# Designing a minibinder against a bacterial CSD domain-containing protein

Our target is a bacterial CSD domain-containing protein.

Target sequence: MAEERILGVVKWFDNSKGFGFIQRPGEDDVFVHYRAIRGDGYRTLKDGQTVDFQIIEGPKGFSAEDVGVIDAPIAPPQLMEANYPN

Starting minibinder sequence: SKRNKKIVKQLRYSQQFLFIFMMKNKLSDSLHKKLMEIDDKVEKAKGSHKKLMNARNDLIDFIKLIKKESGKKLSKKRIKELDKEIEELKAIN

This is the structural model for those sequences.
Amino acid sequence: MAEERILGVVKWFDNSKGFGFIQRPGEDDVFVHYRAIRGDGYRTLKDGQTVDFQIIEGPKGFSAEDVGVIDAPIAPPQLMEANYPN
Amino acid sequence: SKRNKKIVKQLRYSQQFLFIFMMKNKLSDSLHKKLMEIDDKVEKAKGSHKKLMNARNDLIDFIKLIKKESGKKLSKKRIKELDKEIEELKAIN
Repeated sequence: MAEERILGVVKWFDNSKGFGFIQRPGEDDVFVHYRAIRGDGYRTLKDGQTVDFQIIEGPKGFSAEDVGVIDAPIAPPQLMEANYPN
Repeated sequence: SKRNKKIVKQLRYSQQFLFIFMMKNKLSDSLHKKLMEIDDKVEKAKGSHKKLMNARNDLIDFIKLIKKESGKKLSKKRIKELDKEIEELKAIN
């Protein structure tokens, strides 16, 4: 399996239905099922979250595997004093 | 085994299709919940060909349930898509 990690932004994720889509600039949206989300217990995503994932092109379209939420801080130069002094 | 891992992948593709199909055709939340229950069954069936075939049959029965409950509201094209999916599932062995 390719070890390439792709970045994307959660377009929407419906917790009650257990699936959603990740968007990439200029690329097709990527299906994400709750079981593909990294972690135990209640695996969910929020609209607008930045994620990394492995992408699979299958017969039903693109899907994501091993999805991890990237908690990107506000870029260090813009909020460096607030982020780093803590 | 490789065979069982291939079957799991094939069932996951079918589930992907069904989640999208139900969303696009605005089918009920109860149908979505039933599909999530079958997803659990597939996960627990890993390592057992017999259990994976039972889960495959549950997906086939689920698609038949969609046709029974929503068929009059679905276009002929959408019904054809569901029938094609049943045939793909039946080919899994």

Nothing you see here is measured: the structures and the outcomes are all predictions.

## Trial 1

We begin with two swaps in the binder's first helix: arginine in place of Gln16 and alanine in place of Ile20. Gln16 rests against the target's Phe31 and Lys60 and hydrogen-bonds to that lysine's backbone, while Ile20 touches the target's Phe21 and Phe31.

In this variant, predicted recognition of the target is far poorer than in the starting design, which we keep. No reliable bound structure emerges. Losing a hydrogen bond and shrinking a hydrophobic side chain could each hurt, and we cannot separate them here.

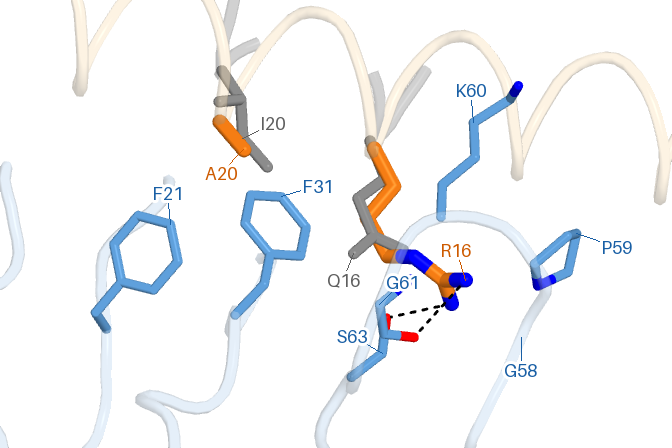
Arginine in place of Gln16 and alanine in place of Ile20, with old side chains gray, new ones orange, and target residues, including Phe21, Phe31 and Lys60, blue. The close-ups each come from a single predicted structure, whose polar contacts are dashed; some don't hold up in repeat predictions, and the text doesn't count them.

## Trial 2

Over in the second helix, we put valine in place of Glu43, which lies against the target's Arg35.

Set against the best design so far, the variant's predicted binding is judged worse, so we drop it. Valine still touches Arg35, and the binder's Arg12 no longer sits close to that like charge. Presumably any relief is outweighed by losing a negative charge beside the target's arginine.

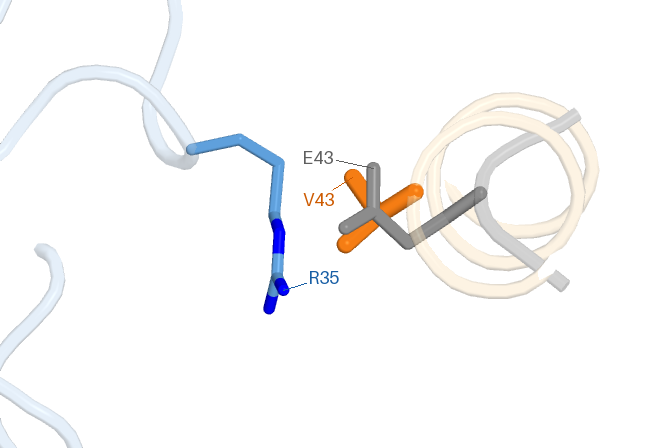
Valine in place of Glu43, with the target's Arg35.

## Trial 3

Now take tryptophan in place of Phe17, with tyrosine in place of Asp39. Phe17, in the first helix, touches the target's Lys60. Asp39, in the second, hydrogen-bonds to the target's Tyr34 and forms a salt bridge with its Arg35.

The pair leads to a large loss of predicted affinity, and the starting design stays. The binder cannot be placed with confidence. Both swaps add bulk and one removes a charge, so crowding and a broken salt bridge are both plausible causes.

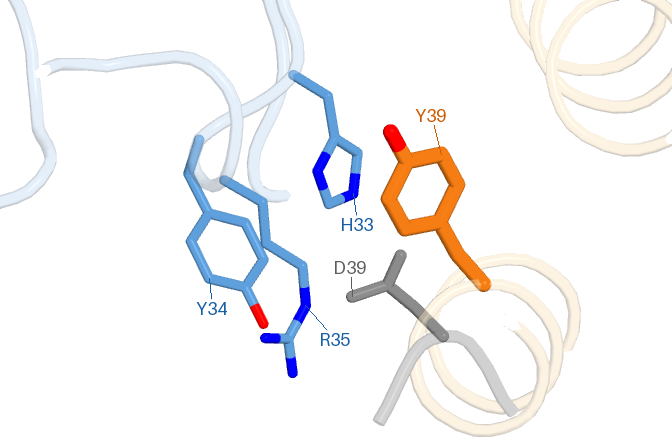
Tyrosine in place of Asp39, with the target's His33, Tyr34 and Arg35.

## Trial 4

Next is tryptophan in place of Met23, a first-helix residue that leans on the target's Trp12 and Phe19.

With this swap, the modelled interaction is reinforced, and the variant becomes the best design so far. Trp23 meets the same two residues. The likely gain is in the fit, since a broad, rigid ring can cover aromatic partners more fully than a slender methionine.

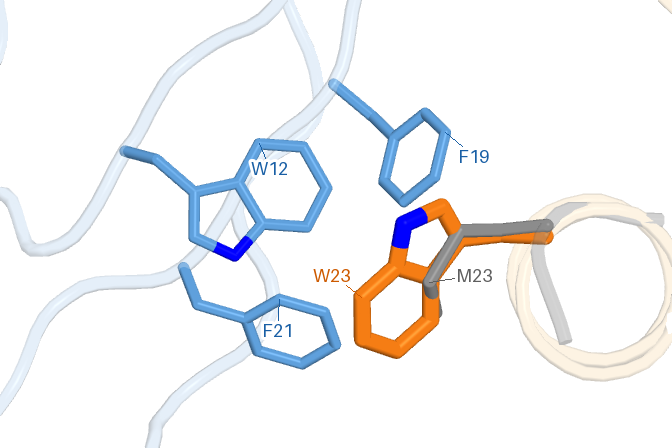
Tryptophan in place of Met23, with the target's Trp12, Phe19 and Phe21.

## Trial 5

Carrying Trp23 forward, we try alanine in place of Gln16. In the current model, this glutamine touches the target's Phe31 and Lys60 and hydrogen-bonds to the target backbone at Lys60 and Phe62.

With alanine here, affinity is expected to fall far below that of the best design so far, so glutamine stays. We get no trustworthy complex to inspect. Still, a methyl group cannot hydrogen-bond, which suggests that glutamine helps anchor the binder to this part of the target.

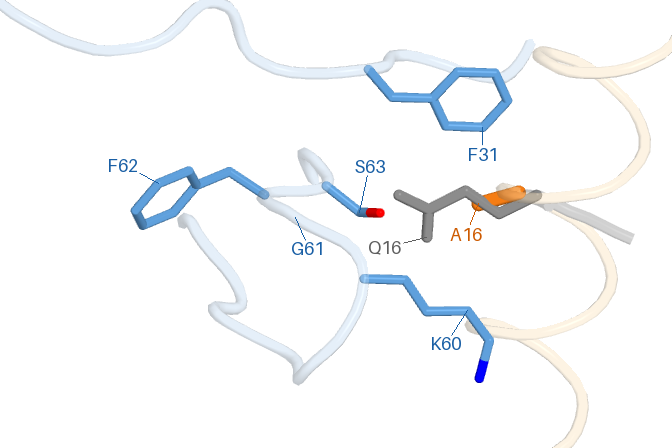
Alanine in place of Gln16, with the target's Phe31, Lys60 and Phe62.

## Trial 6

What about lysine in place of Gln16? We start from the same contacts with the target's Phe31, Lys60 and Phe62.

So here's the deal: this variant is predicted to bind far worse than the best design so far, and we discard it. Again, no dependable arrangement appears. Length alone seems insufficient. Lysine lacks glutamine's amide, which both donates and accepts hydrogen bonds, and like arginine earlier, it would bring positive charge near the target's Lys60.

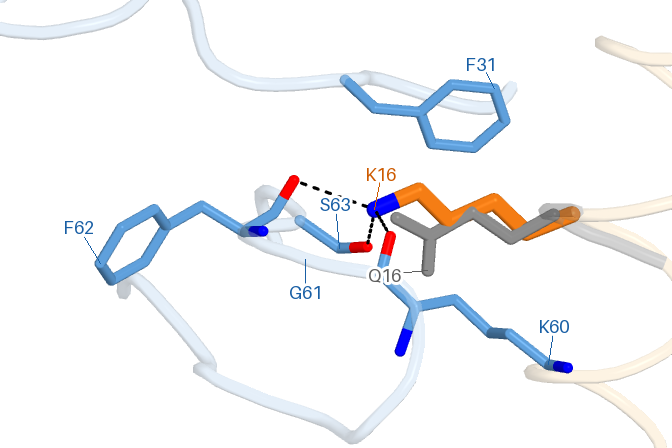
Lysine in place of Gln16, with the target's Phe31, Lys60 and Phe62.

## Trial 7

Now we put glutamate in place of Trp23, the ring lying against the target's Trp12 and Phe19.

In the glutamate variant, predicted recognition is poorer than in the best design so far, so we keep tryptophan. Glu23 touches both aromatic residues and gains a salt bridge to the target's Lys17, but the binder's Asp29 loses its own bridge to that lysine. We have probably just traded one bridge for another while giving up hydrophobic surface.

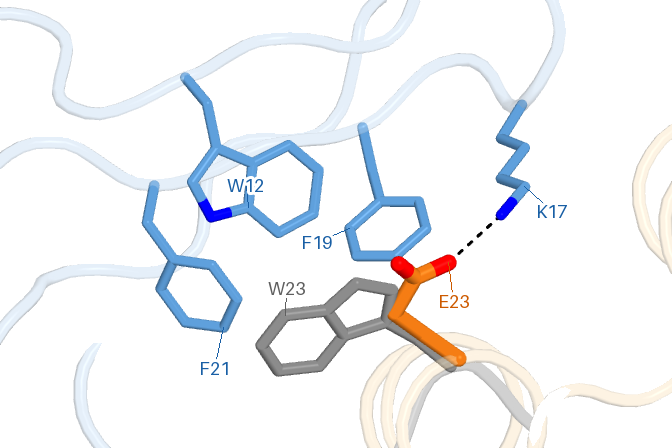
Glutamate in place of Trp23, with the target's Trp12, Lys17 and Phe19.

## Trial 8

Here we have tyrosine in place of His32 and lysine in place of Arg78. His32, in the second helix, touches the target's Lys17. Arg78, in the fourth, makes no lasting contact with the target.

Compared with the best design so far, this variant's computed binding is judged better, and both swaps go forward. Tyr32 keeps the Lys17 contact and also reaches the target's Phe19, while Lys78 has no consistent partner. The added aromatic contact is a plausible explanation, although the swaps are not tested separately.

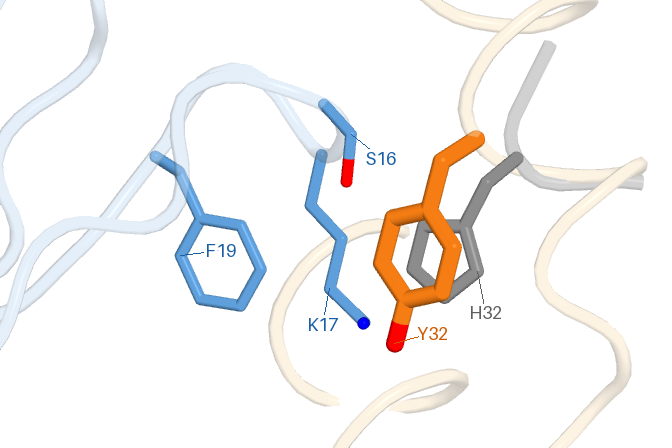
Tyrosine in place of His32, with the target's Ser16, Lys17 and Phe19.

## Trial 9

Consider phenylalanine in place of Ile20, with leucine in place of Met36. Ile20 sits against the target's Phe21 and Phe31, and Met36, in the second helix, currently meets the target's Gly18 and Tyr34.

The result is a predicted affinity loss relative to the best design so far, and neither swap stays. Of those target partners, Phe20 retains only Phe21, and Leu36 only Tyr34. All four side chains are hydrophobic, so shape probably matters at one or both positions.

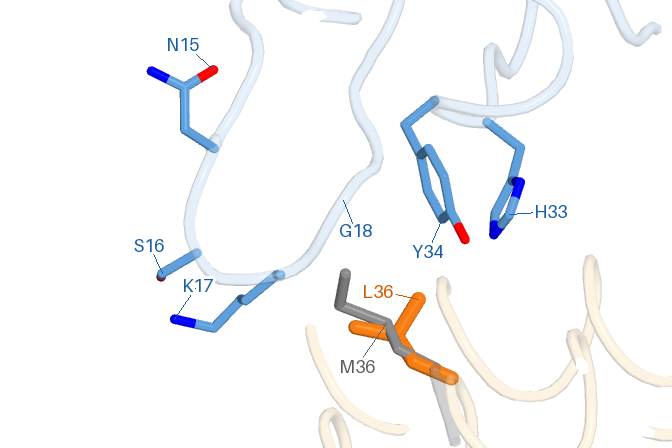
Leucine in place of Met36, with the target's Lys17, Gly18 and Tyr34.

## Trial 10

Within the second helix, we try arginine in place of Tyr32 and proline in place of Asp39. Tyr32 contacts the target's Lys17 and Phe19. Asp39 touches the target's His33, hydrogen-bonds to its Tyr34 and pairs with its Arg35.

With these swaps, the modelled interaction is severely undermined, and the best design so far stands. There is no credible binding geometry to read. Arginine might repel Lys17, while proline removes an acid and could distort the helix.

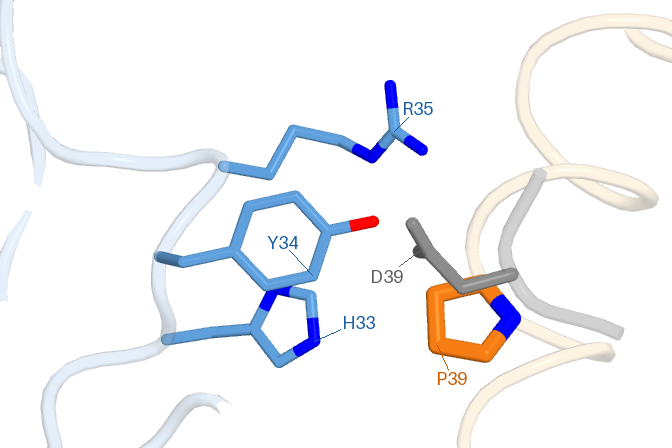
Proline in place of Asp39, with the target's His33, Tyr34 and Arg35.

## Trial 11

Now a single swap: leucine in place of Tyr32, whose ring spans the target's Lys17 and Phe19.

Given leucine here, affinity is expected to drop sharply from that of the best design so far, so tyrosine stays. Leu32 touches Lys17 but misses Phe19, and the binder's Met36 loses contact with the target's Tyr34. Remember that histidine misses the target's Phe19 too, so that may not be the whole story. A flat ring here may also help position its neighbours.

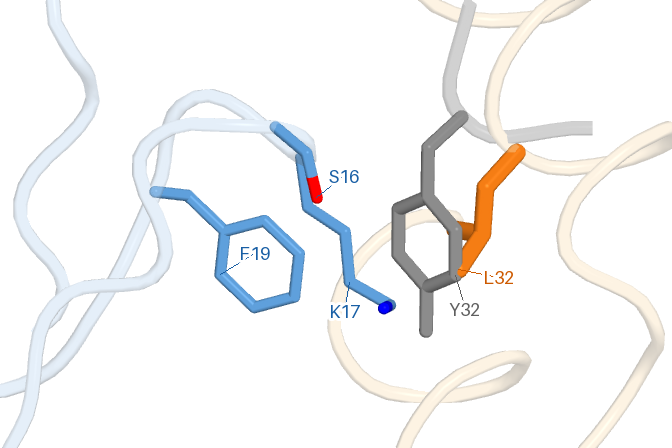
Leucine in place of Tyr32, with the target's Ser16, Lys17 and Phe19.

## Trial 12

Back in the first helix, we put methionine in place of the binder's own Phe19. This residue nestles against the target's Phe19, Phe31 and His33.

So here's the deal with methionine: it is predicted to bind better, and this becomes the best design so far. Met19 has the same partners, so the contacts alone don't explain the gain. Perhaps a flexible chain settles among those rings more easily than another rigid ring does.

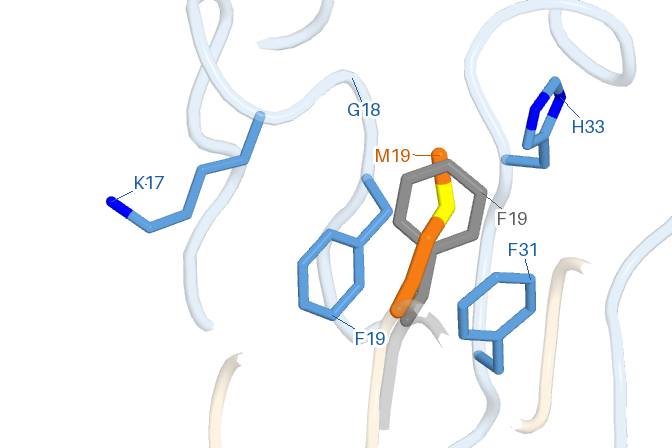
Methionine in place of the binder's Phe19, with the target's Phe19, Phe31 and His33.

## Trial 13

Next comes leucine in place of Tyr13, a first-helix residue lying along the target's loop at Gly58 and Pro59.

In this variant, computed recognition is poorer than in the best design so far, and we set it aside. Leu13 touches the target's Pro59 and Lys60, leaving Gly58. Glycine and proline often make good surfaces for an aromatic ring, and a branched leucine probably matches them less well.

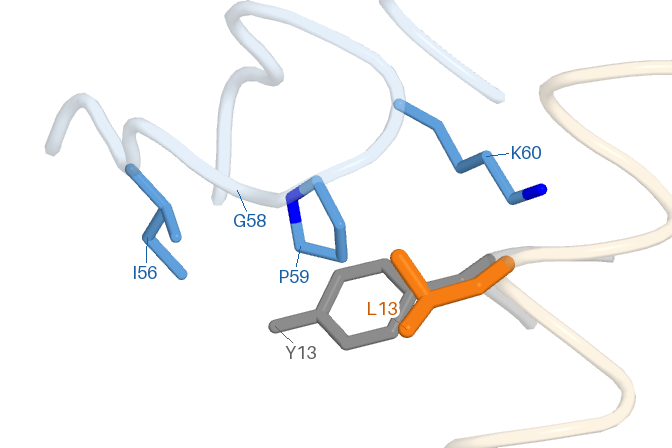
Leucine in place of Tyr13, with the target's Gly58, Pro59 and Lys60.

## Trial 14

We now combine aspartate in place of Tyr13 with alanine in place of Trp23. The tyrosine covers the target's Gly58 and Pro59, and the tryptophan its Trp12 and Phe19.

Weighed against the best design so far, the variant's predicted binding is judged worse, so both rings stay. On the target, Asp13 reaches only Pro59 and Ala23 only Phe19. Reduced surface coverage is the likely cause, though we cannot say how much each swap costs.

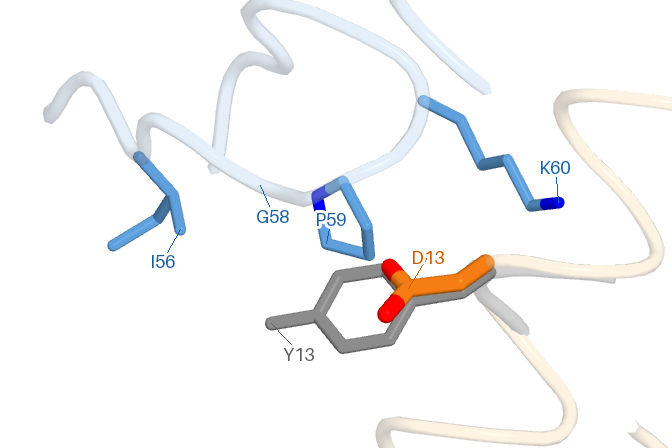
Aspartate in place of Tyr13, with the target's Gly58, Pro59 and Lys60.

## Trial 15

Take valine in place of Phe17, with asparagine in place of Glu43. The old residues touch the target's Lys60 and Arg35, respectively.

This pair gives a large predicted affinity loss against the best design so far, and we keep neither swap. Asn43 still touches Arg35 and hydrogen-bonds to it, but carries no charge. Val17 shifts to the target's Pro59, and nearby contacts rearrange. The binder's Gln16, Met19 and Ile20 pick up the target's Pro59, Gly18 and Lys60, respectively. Meanwhile, the binder's Tyr13 leaves the target's Gly58, and Gln16 loses Lys60, backbone hydrogen bond included. The altered grip on the loop, the missing charge, or both could be responsible.

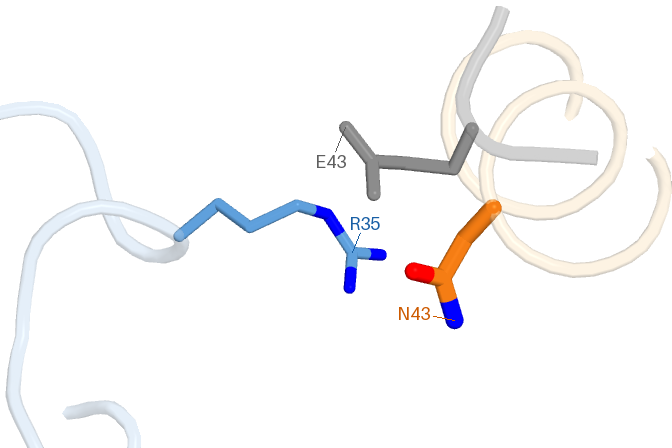
Asparagine in place of Glu43, with the target's Arg35.

## Trial 16

Here we put tyrosine in place of Arg12, a first-helix residue whose positive charge sits near the target's Arg35.

With this swap, the modelled interaction is essentially undisturbed, and the best design so far keeps its arginine. The like-charge pairing disappears, but Tyr12 finds no regular partner on the target. That suggests the repulsion costs little.

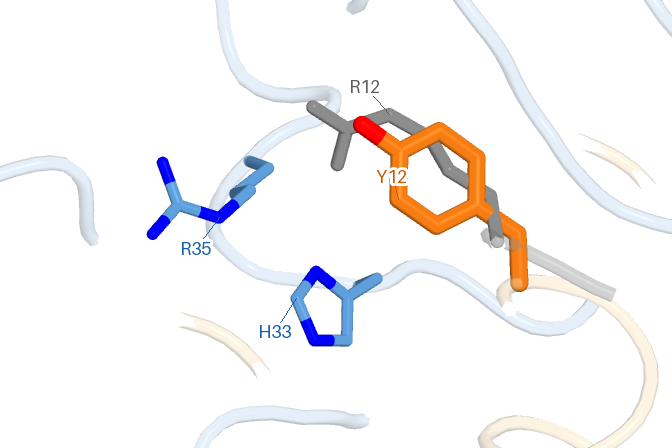
Tyrosine in place of Arg12, with the target's His33 and Arg35.

## The overall best design

The best design carries methionine in place of Phe19, tryptophan in place of Met23, tyrosine in place of His32 and lysine in place of Arg78. It is predicted to bind far better than the starting design, and its interface is modelled with confidence.

Final sequence: SKRNKKIVKQLRYSQQFLMIFMWKNKLSDSLYKKLMEIDDKVEKAKGSHKKLMNARNDLIDFIKLIKKESGKKLSKKKIKELDKEIEELKAIN

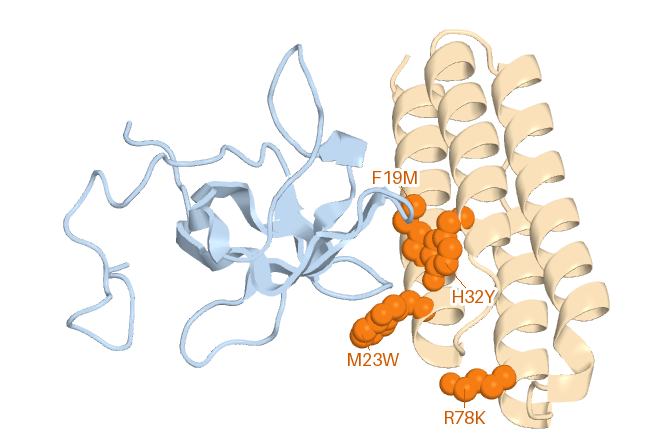
The whole final complex, with the target pale blue, the binder pale orange, and side chains that differ from the start as orange spheres.

So what does this target want from a binder? The predictions favor well-fitted hydrophobic cover for its aromatic surface of Trp12, Phe19, Phe21 and Phe31. On the binder, that means flexible methionine at 19, broad tryptophan at 23 and tyrosine at 32. Ile20 and Met36 are worth keeping too, though their evidence comes only from paired swaps.

At the target's loop around Pro59 and Lys60, the predictions strongly favor the binder's Gln16, a neutral amide that can bond to backbone. Beside it they favor the ring of Tyr13 and, less certainly, that of Phe17. Acidic binder residues complete the modelled interface: Asp39, Asp40 and Glu43 face the target's Arg35, Asp29 its Lys17, and Glu85 and Glu88 its Lys60. Of these acids, only Glu43 is tested alone.

The predictions argue against alanine or a positive charge at binder position 16, leucine at 13 or 32, glutamate at 23 and valine at 43. They also suggest caution about replacing Asp39, since both paired swaps that remove it fare far worse.